# Designing a nanobody against a MucBP domain-containing protein

The target is a MucBP domain-containing protein from Limosilactobacillus fermentum.

Target sequence: MIVSASTGGAKNLQQFEIMSFDFNQAATVNVKYVDTKGNQIAQGEVTYPNGANVNGTYTTGQLEIPNYKFVRMDDGTATGAKSLPATGTLTKAGDNGTVIYVYT

Starting nanobody, numbered sequentially: DVQLVESGGGLVQPGGSLRLSCAASGRSISTYSMGWFRQAPGKAREFVVAISRGGRTEDAVSLEGRFTISRDNAKNTVYLQINSLRPEDTAVYYCASVRYRLNVVFLEERPYDYWGQGTLVTVSS

Folding the sequences together gives this model.
């Protein structure tokens, strides 16, 4: 990250301009693994094969969660939100939405 | 099989701190997700905090960051640091381990197959 405002690892570089106009915010997706009532049962990771950038790809995976069985991607009935596809394209900087796996 | 033995519970005053230990035997914990749960008198056992084999941690949001899990793989031991203790933290605290080598943090008790017998923490003025 070229902006040193938030990270501990970059403070040693030359004092950067605080100009953010060429600064690209990461494009990201969240993933949730929930039961049918929307309670989160596990934490997983999102993978960005081409980097977390606009027009890049995000991927997630179904987890084998002990003593649970996968039922569906959320259609709104578990969390109130419709899941993104398990894999897809990052269409904007910042938050692109959430992939939601539902289990019982 | 793995055996888990919690220790470090006791009587503490509100506002105090306490560190619980969970000694594991029978297998190395270094490749497994571990968690802490608690059961207050008359209540269901609830999730407190967990750590993945890769070191990622997640805690119950309602606990306001007062509970921190760590592990020492060389000692085959998991720790729970409890800060700013409140009377409602009074409970039996349980250490738990997942059977499978997934690099995932589990936030519910059902994925955990191995459990200790628990250690009592009492917070009273």
């Amino acid at each position: 990250m070229i902006v040193s405002a938030s990270t501990g690892g970059a403070k040693n570089l030359q004092q950067f301009e605080i100009m953010s106009f060429d600064f690209n915010q990461a494009a990201t997706v969240n993933v949730k693994y929930v039961d049918t009532k929307g309670n989160q049962i596990a934490q997983g990771e999102v993978t960005y094969p081409n980097g977390a950038n606009v027009n890049g790809t995000y991927t997630t995976g179904q987890l084998e969660i002990p003593n649970y069985k996968f039922v569906r991607m959320d259609d709104g009935t578990a969390t109130g939100a419709k899941s993104l596809p398990a894999t897809g394209t990052l269409t904007k900087a910042g938050d692109n939405g959430t992939v939601i796996y539902v289990y019982t | 099989d793995v055996q888990l033995v919690e220790s470090g519970g006791g009587l503490v005053q509100p506002g105090g701190s306490l560190r619980l230990s969970c000694a594991a035997s029978g297998r190395s914990i270094s490749t497994y997700s571990m968690g802490w749960f608690r059961q207050a008198p008359g209540k269901a056992r609830e999730f407190v905090v967990a750590i993945s084999r890769g070191g990622r941690t997640e805690d119950a949001v309602s606990l306001e960051g007062r509970f921190t899990i760590s592990r020492d793989n060389a000692k085959n031991t998991v720790y729970l640091q409890i800060n700013s203790l409140r009377p409602e933290d009074t409970a039996v605290y349980y250490c738990a381990s997942v059977r499978y080598r997934l690099n995932v943090v589990f936030l519910e008790e059902r994925p955990y197959d191995y459990w200790g017998q628990g250690t009592l923490v009492t917070v009273s003025s």

Every structure and effect described here comes from computational prediction, not from measurement.

1. In the binder's CDR3 loop, V105 makes a backbone-to-backbone hydrogen bond with target Q43, and E108 rests against target I41. Is V105Y+E108V a stronger binder than its parent, the starting design? No, it is predicted to be weaker. The mutant has no reliable pose, and the effects of the two replacements cannot be separated.

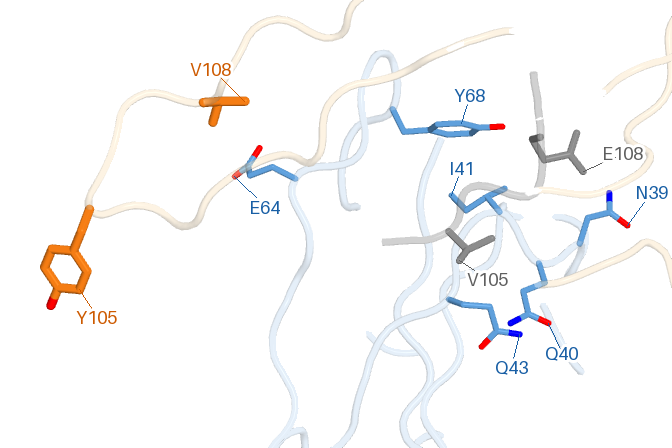
V105Y+E108V near target I41, Q43 and Y68, with old side chains gray, new ones orange and target residues blue. Throughout, dashed lines are the polar contacts of just the one model drawn; the text counts only contacts that most of the models share.

2. Binder L107 lies against target Q40 and I41 and pairs backbones with I41. Which way does L107A move binding? Downward: predicted binding deteriorates. The new contacts are uncertain, but alanine can still make backbone bonds, so the likely loss is leucine's larger hydrophobic surface.

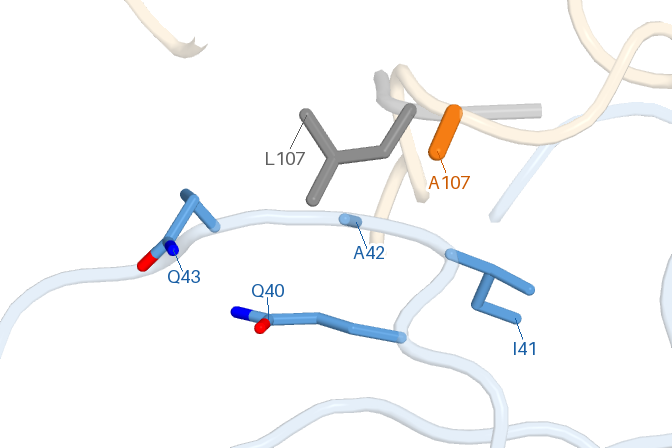
L107A beside target Q40, I41 and A42.

3. Binder E58, in CDR2, touches target Q43. R110, in CDR3, touches target N67 and Y68 and hydrogen-bonds to N67 through both backbone and side chain. Does E58T+R110W enhance binding? No, it reduces modelled binding. No dependable pose emerges, and either the shorter threonine or the bulky tryptophan could be responsible.

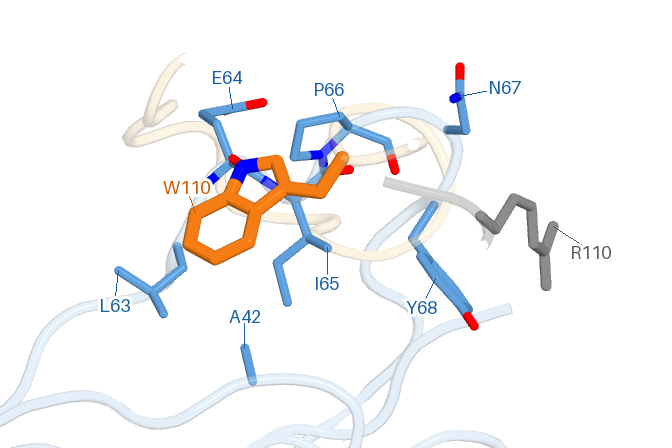
R110W near target P66, N67 and Y68.

4. Is R110Y, which changes only that arginine beside target N67 and Y68, a stronger binder than the parent? No, it is expected to be weaker. Its placement is unresolved, though a large, stiff ring may fit poorly where arginine can bend.

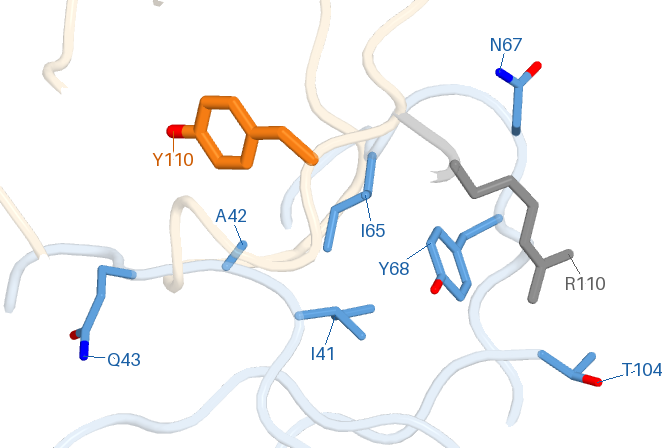
R110Y with target N67, Y68 and T104.

5. Binder V105 holds target Q43 through its backbone. In which direction does V105S shift binding? Downward, in the prediction, with no clear pose. Valine's branched side chain favors an extended backbone, so the more flexible serine may hold this segment less ready to pair.

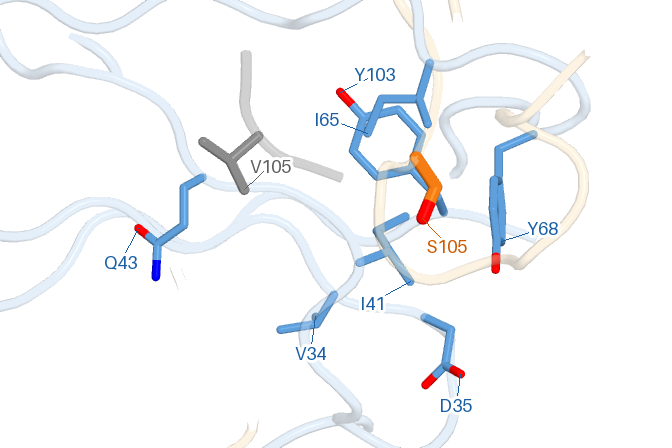
V105S near target I41 and Q43.

6. Does R110E, reversing the charge of the binder residue that meets target N67 and Y68, enhance binding? No, computed binding falls. Glutamate cannot donate arginine's side-chain hydrogen bond, but without a trustworthy structure it is unclear whether that is the cause.

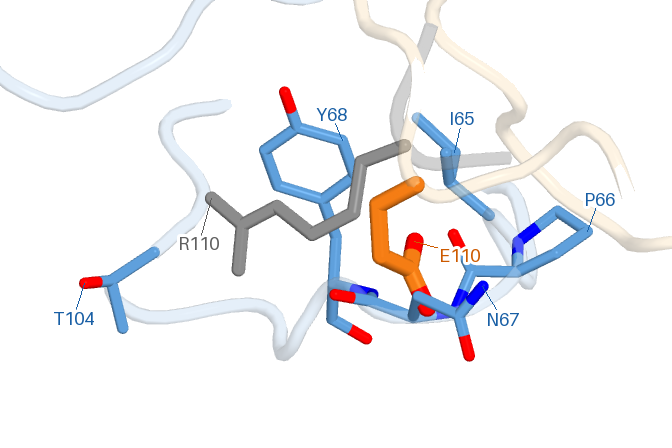
R110E beside target N67 and Y68.

7. R110L puts a purely hydrophobic side chain where arginine bonds to target N67 and leans on Y68. Is this mutant stronger than the parent? No, it is predicted to be weaker. Its contacts are unknown, but hydrophobic bulk alone seems a poor match for this spot.

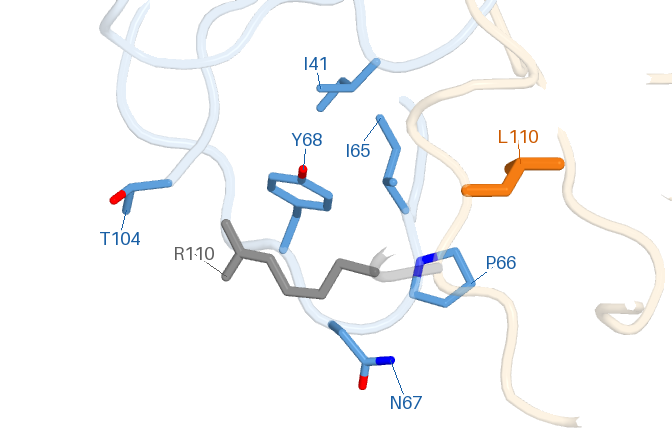
R110L with target P66, N67 and Y68.

8. Binder P111, in CDR3, nestles against target P66 and Y68. Which way does binding go with P111E? Modelled binding goes down, and the pose is uncertain. Glutamate probably loosens the loop while bringing a charge to a surface of largely nonpolar rings.

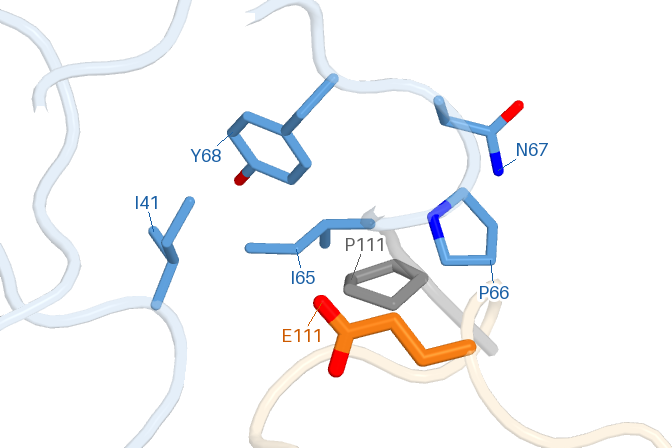
P111E near target I65, P66 and Y68.

9. Does R110H, trading the arginine at target N67 and Y68 for a compact polar ring, enhance binding? Yes, it greatly enhances predicted binding, and this mutant becomes the parent. H110 keeps only its backbone bond to N67. Elsewhere, binder Y100 now touches target E64 and bonds to its backbone, and binder V105 settles against target Q43, while binder R56 loses its bond to target G44. Since position 110 itself loses contacts, the gain may come from a better seating of the whole loop.

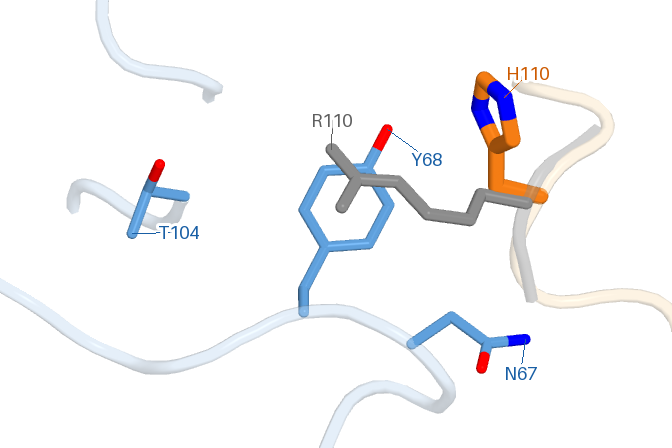
R110H beside target N67, Y68 and T104.

10. Binder H110 bonds to target N67 through its backbone alone. Is H110I a stronger binder than the new parent? No, it is predicted to be far weaker and cannot be placed reliably. Isoleucine offers the same backbone, so the side chain evidently matters, perhaps by shaping the loop. Like leucine, it is wholly nonpolar.

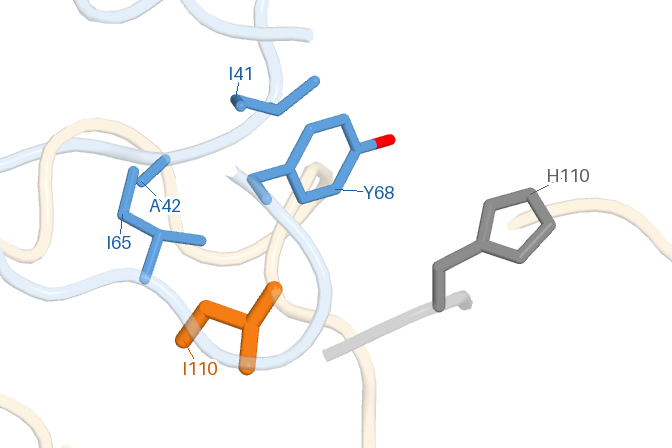
H110I with target I41, I65 and Y68.

11. In this parent, binder P111 touches target I65, P66 and Y68. In which direction does P111S move binding? Sharply downward, by the computation, leaving no settled pose. Serine is small and uncharged, which suggests that glutamate's charge was not the only problem at this position.

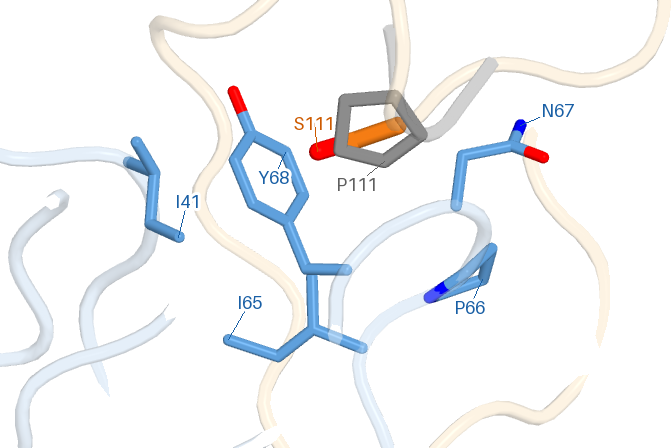
P111S near target I65, P66 and Y68.

12. Does P111W, offering a broad aromatic face to proline's target partners I65, P66 and Y68, enhance binding? No, it greatly reduces expected binding. The geometry is unresolved, but tryptophan may be too large, and it lacks proline's restraint on the backbone.

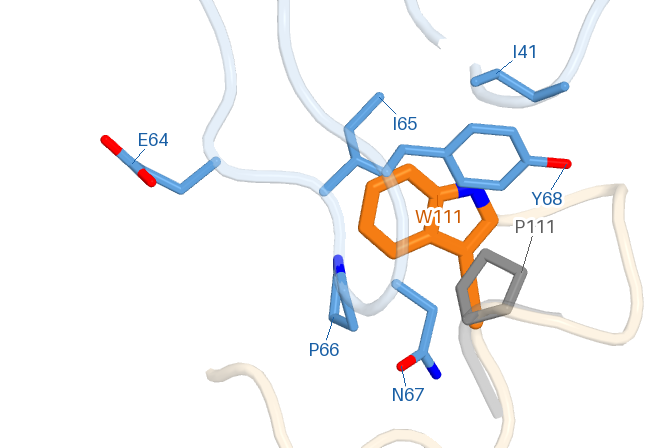
P111W beside target I65, P66 and Y68.

13. P111V presents the same target patch with a nonpolar residue close to proline in size. Is it stronger than the parent? No, modelled binding is much weaker, with no dependable contacts. Charged, polar, aromatic and aliphatic replacements all lose, so the shape and rigidity of proline's ring are probably what count.

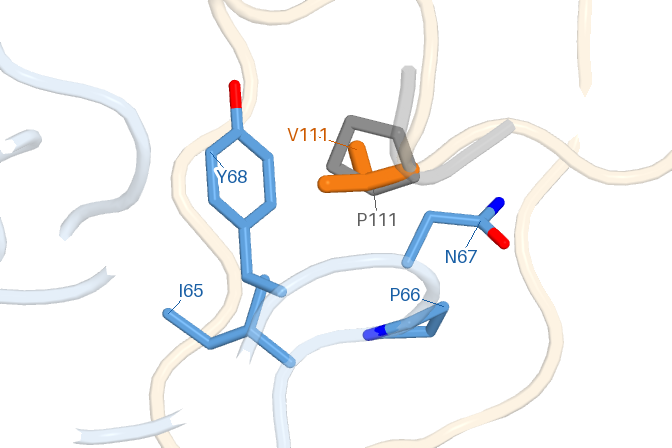
P111V with target I65, P66, N67 and Y68.

14. Binder F106, in CDR3, sits on a hydrophobic patch formed by target A42, I65 and P66. Which way does F106W shift binding? Downward: predicted binding deteriorates steeply. No convincing pose is found, and the larger double ring may not fit where phenylalanine does.

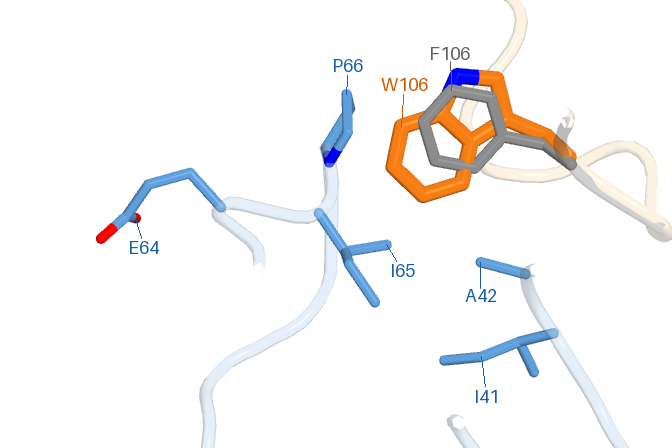
F106W near target A42, I65 and P66.

15. Binder R99, in CDR3, has no steady target contact, while H110 has its backbone bond to target N67. Does R99E+H110R enhance binding? Yes, computed binding improves greatly, and both replacements pass into the parent. The restored R110 regains its side-chain bond to N67 and its contacts with N67 and Y68, while binder E108 loses a hydrogen bond to target Y68. This mutant differs from the start only by R99E, so that replacement accounts for its advantage over the starting design. Contacts do not explain why, as E99 also has no steady target partner. A change in the loop's charge balance or preferred shape is plausible.

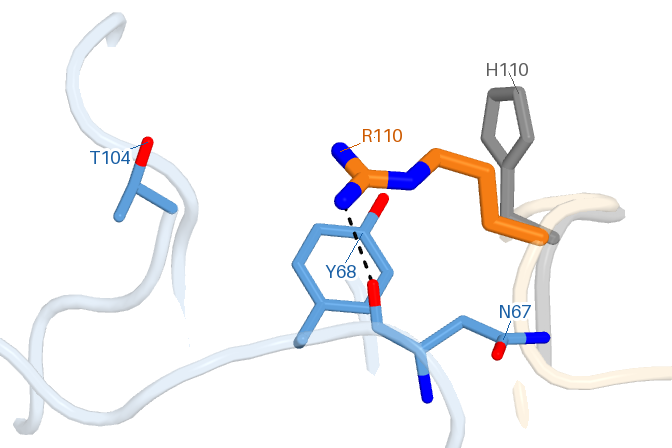
H110R beside target N67, Y68 and T104.

16. Binder E58 touches target Q43, and F106 covers target A42, I65 and P66. Is E58P+F106D a stronger binder than the parent? No, it is expected to be far weaker, and its pose is undetermined. Aspartate on a hydrophobic patch is probably costly, but proline could also distort CDR2, so neither can be singled out.

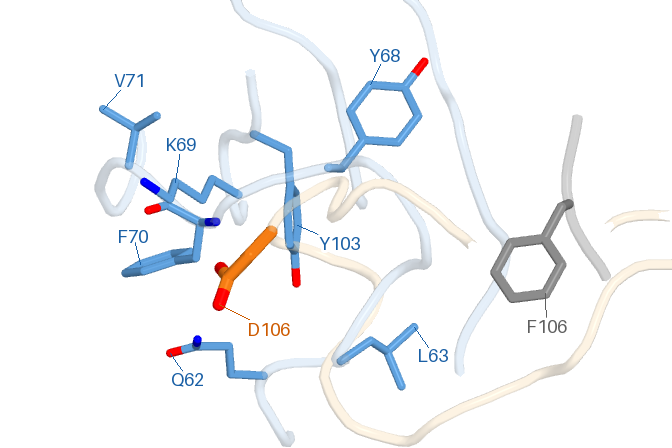
F106D with target L63, Y68 and F70.

17. Binder E108 lies against target I41. In which direction does E108S move binding? Upward: predicted binding improves, and the mutant becomes the parent. S108 still touches I41 and adds a hydrogen bond to target Y68, while binder L107 gains contact with target A42. The short hydroxyl side chain may reach the tyrosine while letting the loop sit closer.

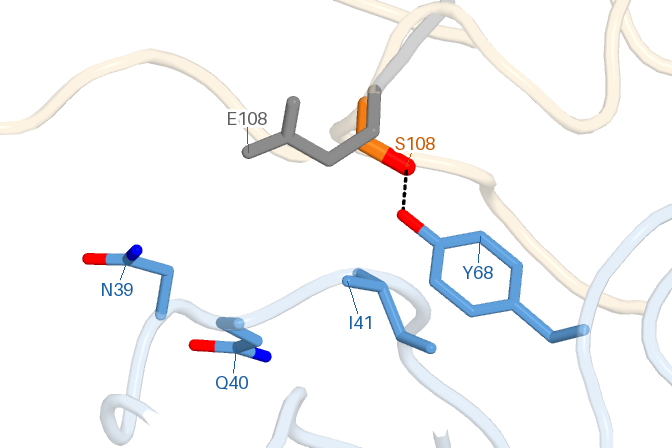
E108S near target Q40, I41 and Y68.

18. Does F106L, putting an aliphatic side chain in place of the ring on target A42, I65 and P66, enhance binding? No, it sharply reduces modelled binding, and no reliable pose remains. With tryptophan also losing, the patch appears to need phenylalanine's size and flat shape as well as its hydrophobicity.

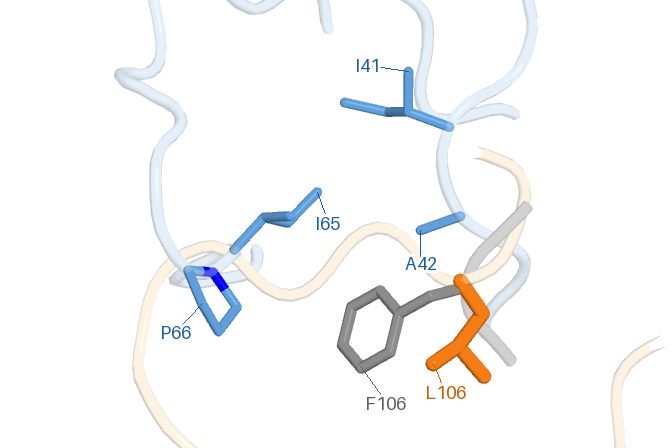
F106L beside target A42, I65 and P66.

The best design is mutant 17, which carries R99E+E108S relative to the start. It is predicted to bind far better than the starting nanobody, and its interface is modelled with confidence.

Final sequence: DVQLVESGGGLVQPGGSLRLSCAASGRSISTYSMGWFRQAPGKAREFVVAISRGGRTEDAVSLEGRFTISRDNAKNTVYLQINSLRPEDTAVYYCASVEYRLNVVFLSERPYDYWGQGTLVTVSS

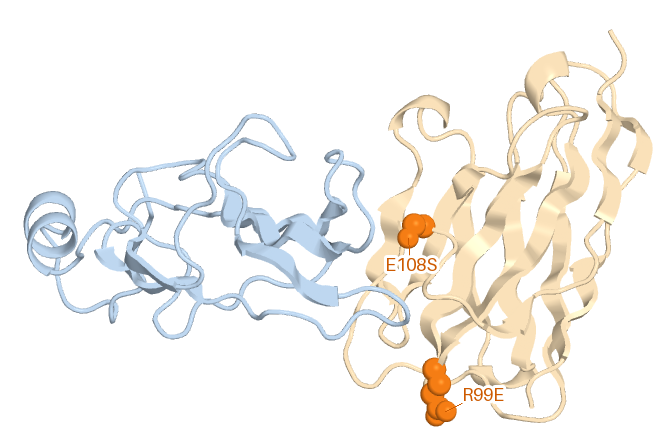
The final complex, with the target pale blue, the binder pale orange and the side chains of R99E and E108S as orange spheres.

The predictions favor a binder whose CDR3 lies along two target loop segments, Q40 to E45 and L63 to Y68. Binder V105 and L107 pair backbones with target Q43 and I41, and both fare better as branched hydrophobic residues than as the smaller ones tried. Phenylalanine at 106 and proline at 111 cover the nonpolar surface around target I65 and P66, flanked by binder Y100 on target E64 and P66 and binder V104 on target L63. Binder R56 and N103 add hydrogen bonds to target G44 and E45, respectively.

Around that core, the predictions favor a small hydroxyl at binder position 108 to bond with target Y68, and glutamate over arginine at 99. Position 110 suits arginine or histidine next to target N67. Histidine does better alongside R99 but is untested with E99. The changes to avoid are aliphatic, acidic or large aromatic residues at 110, a resized side chain at 106, trimming at 105 or 107, and loss of the proline at 111.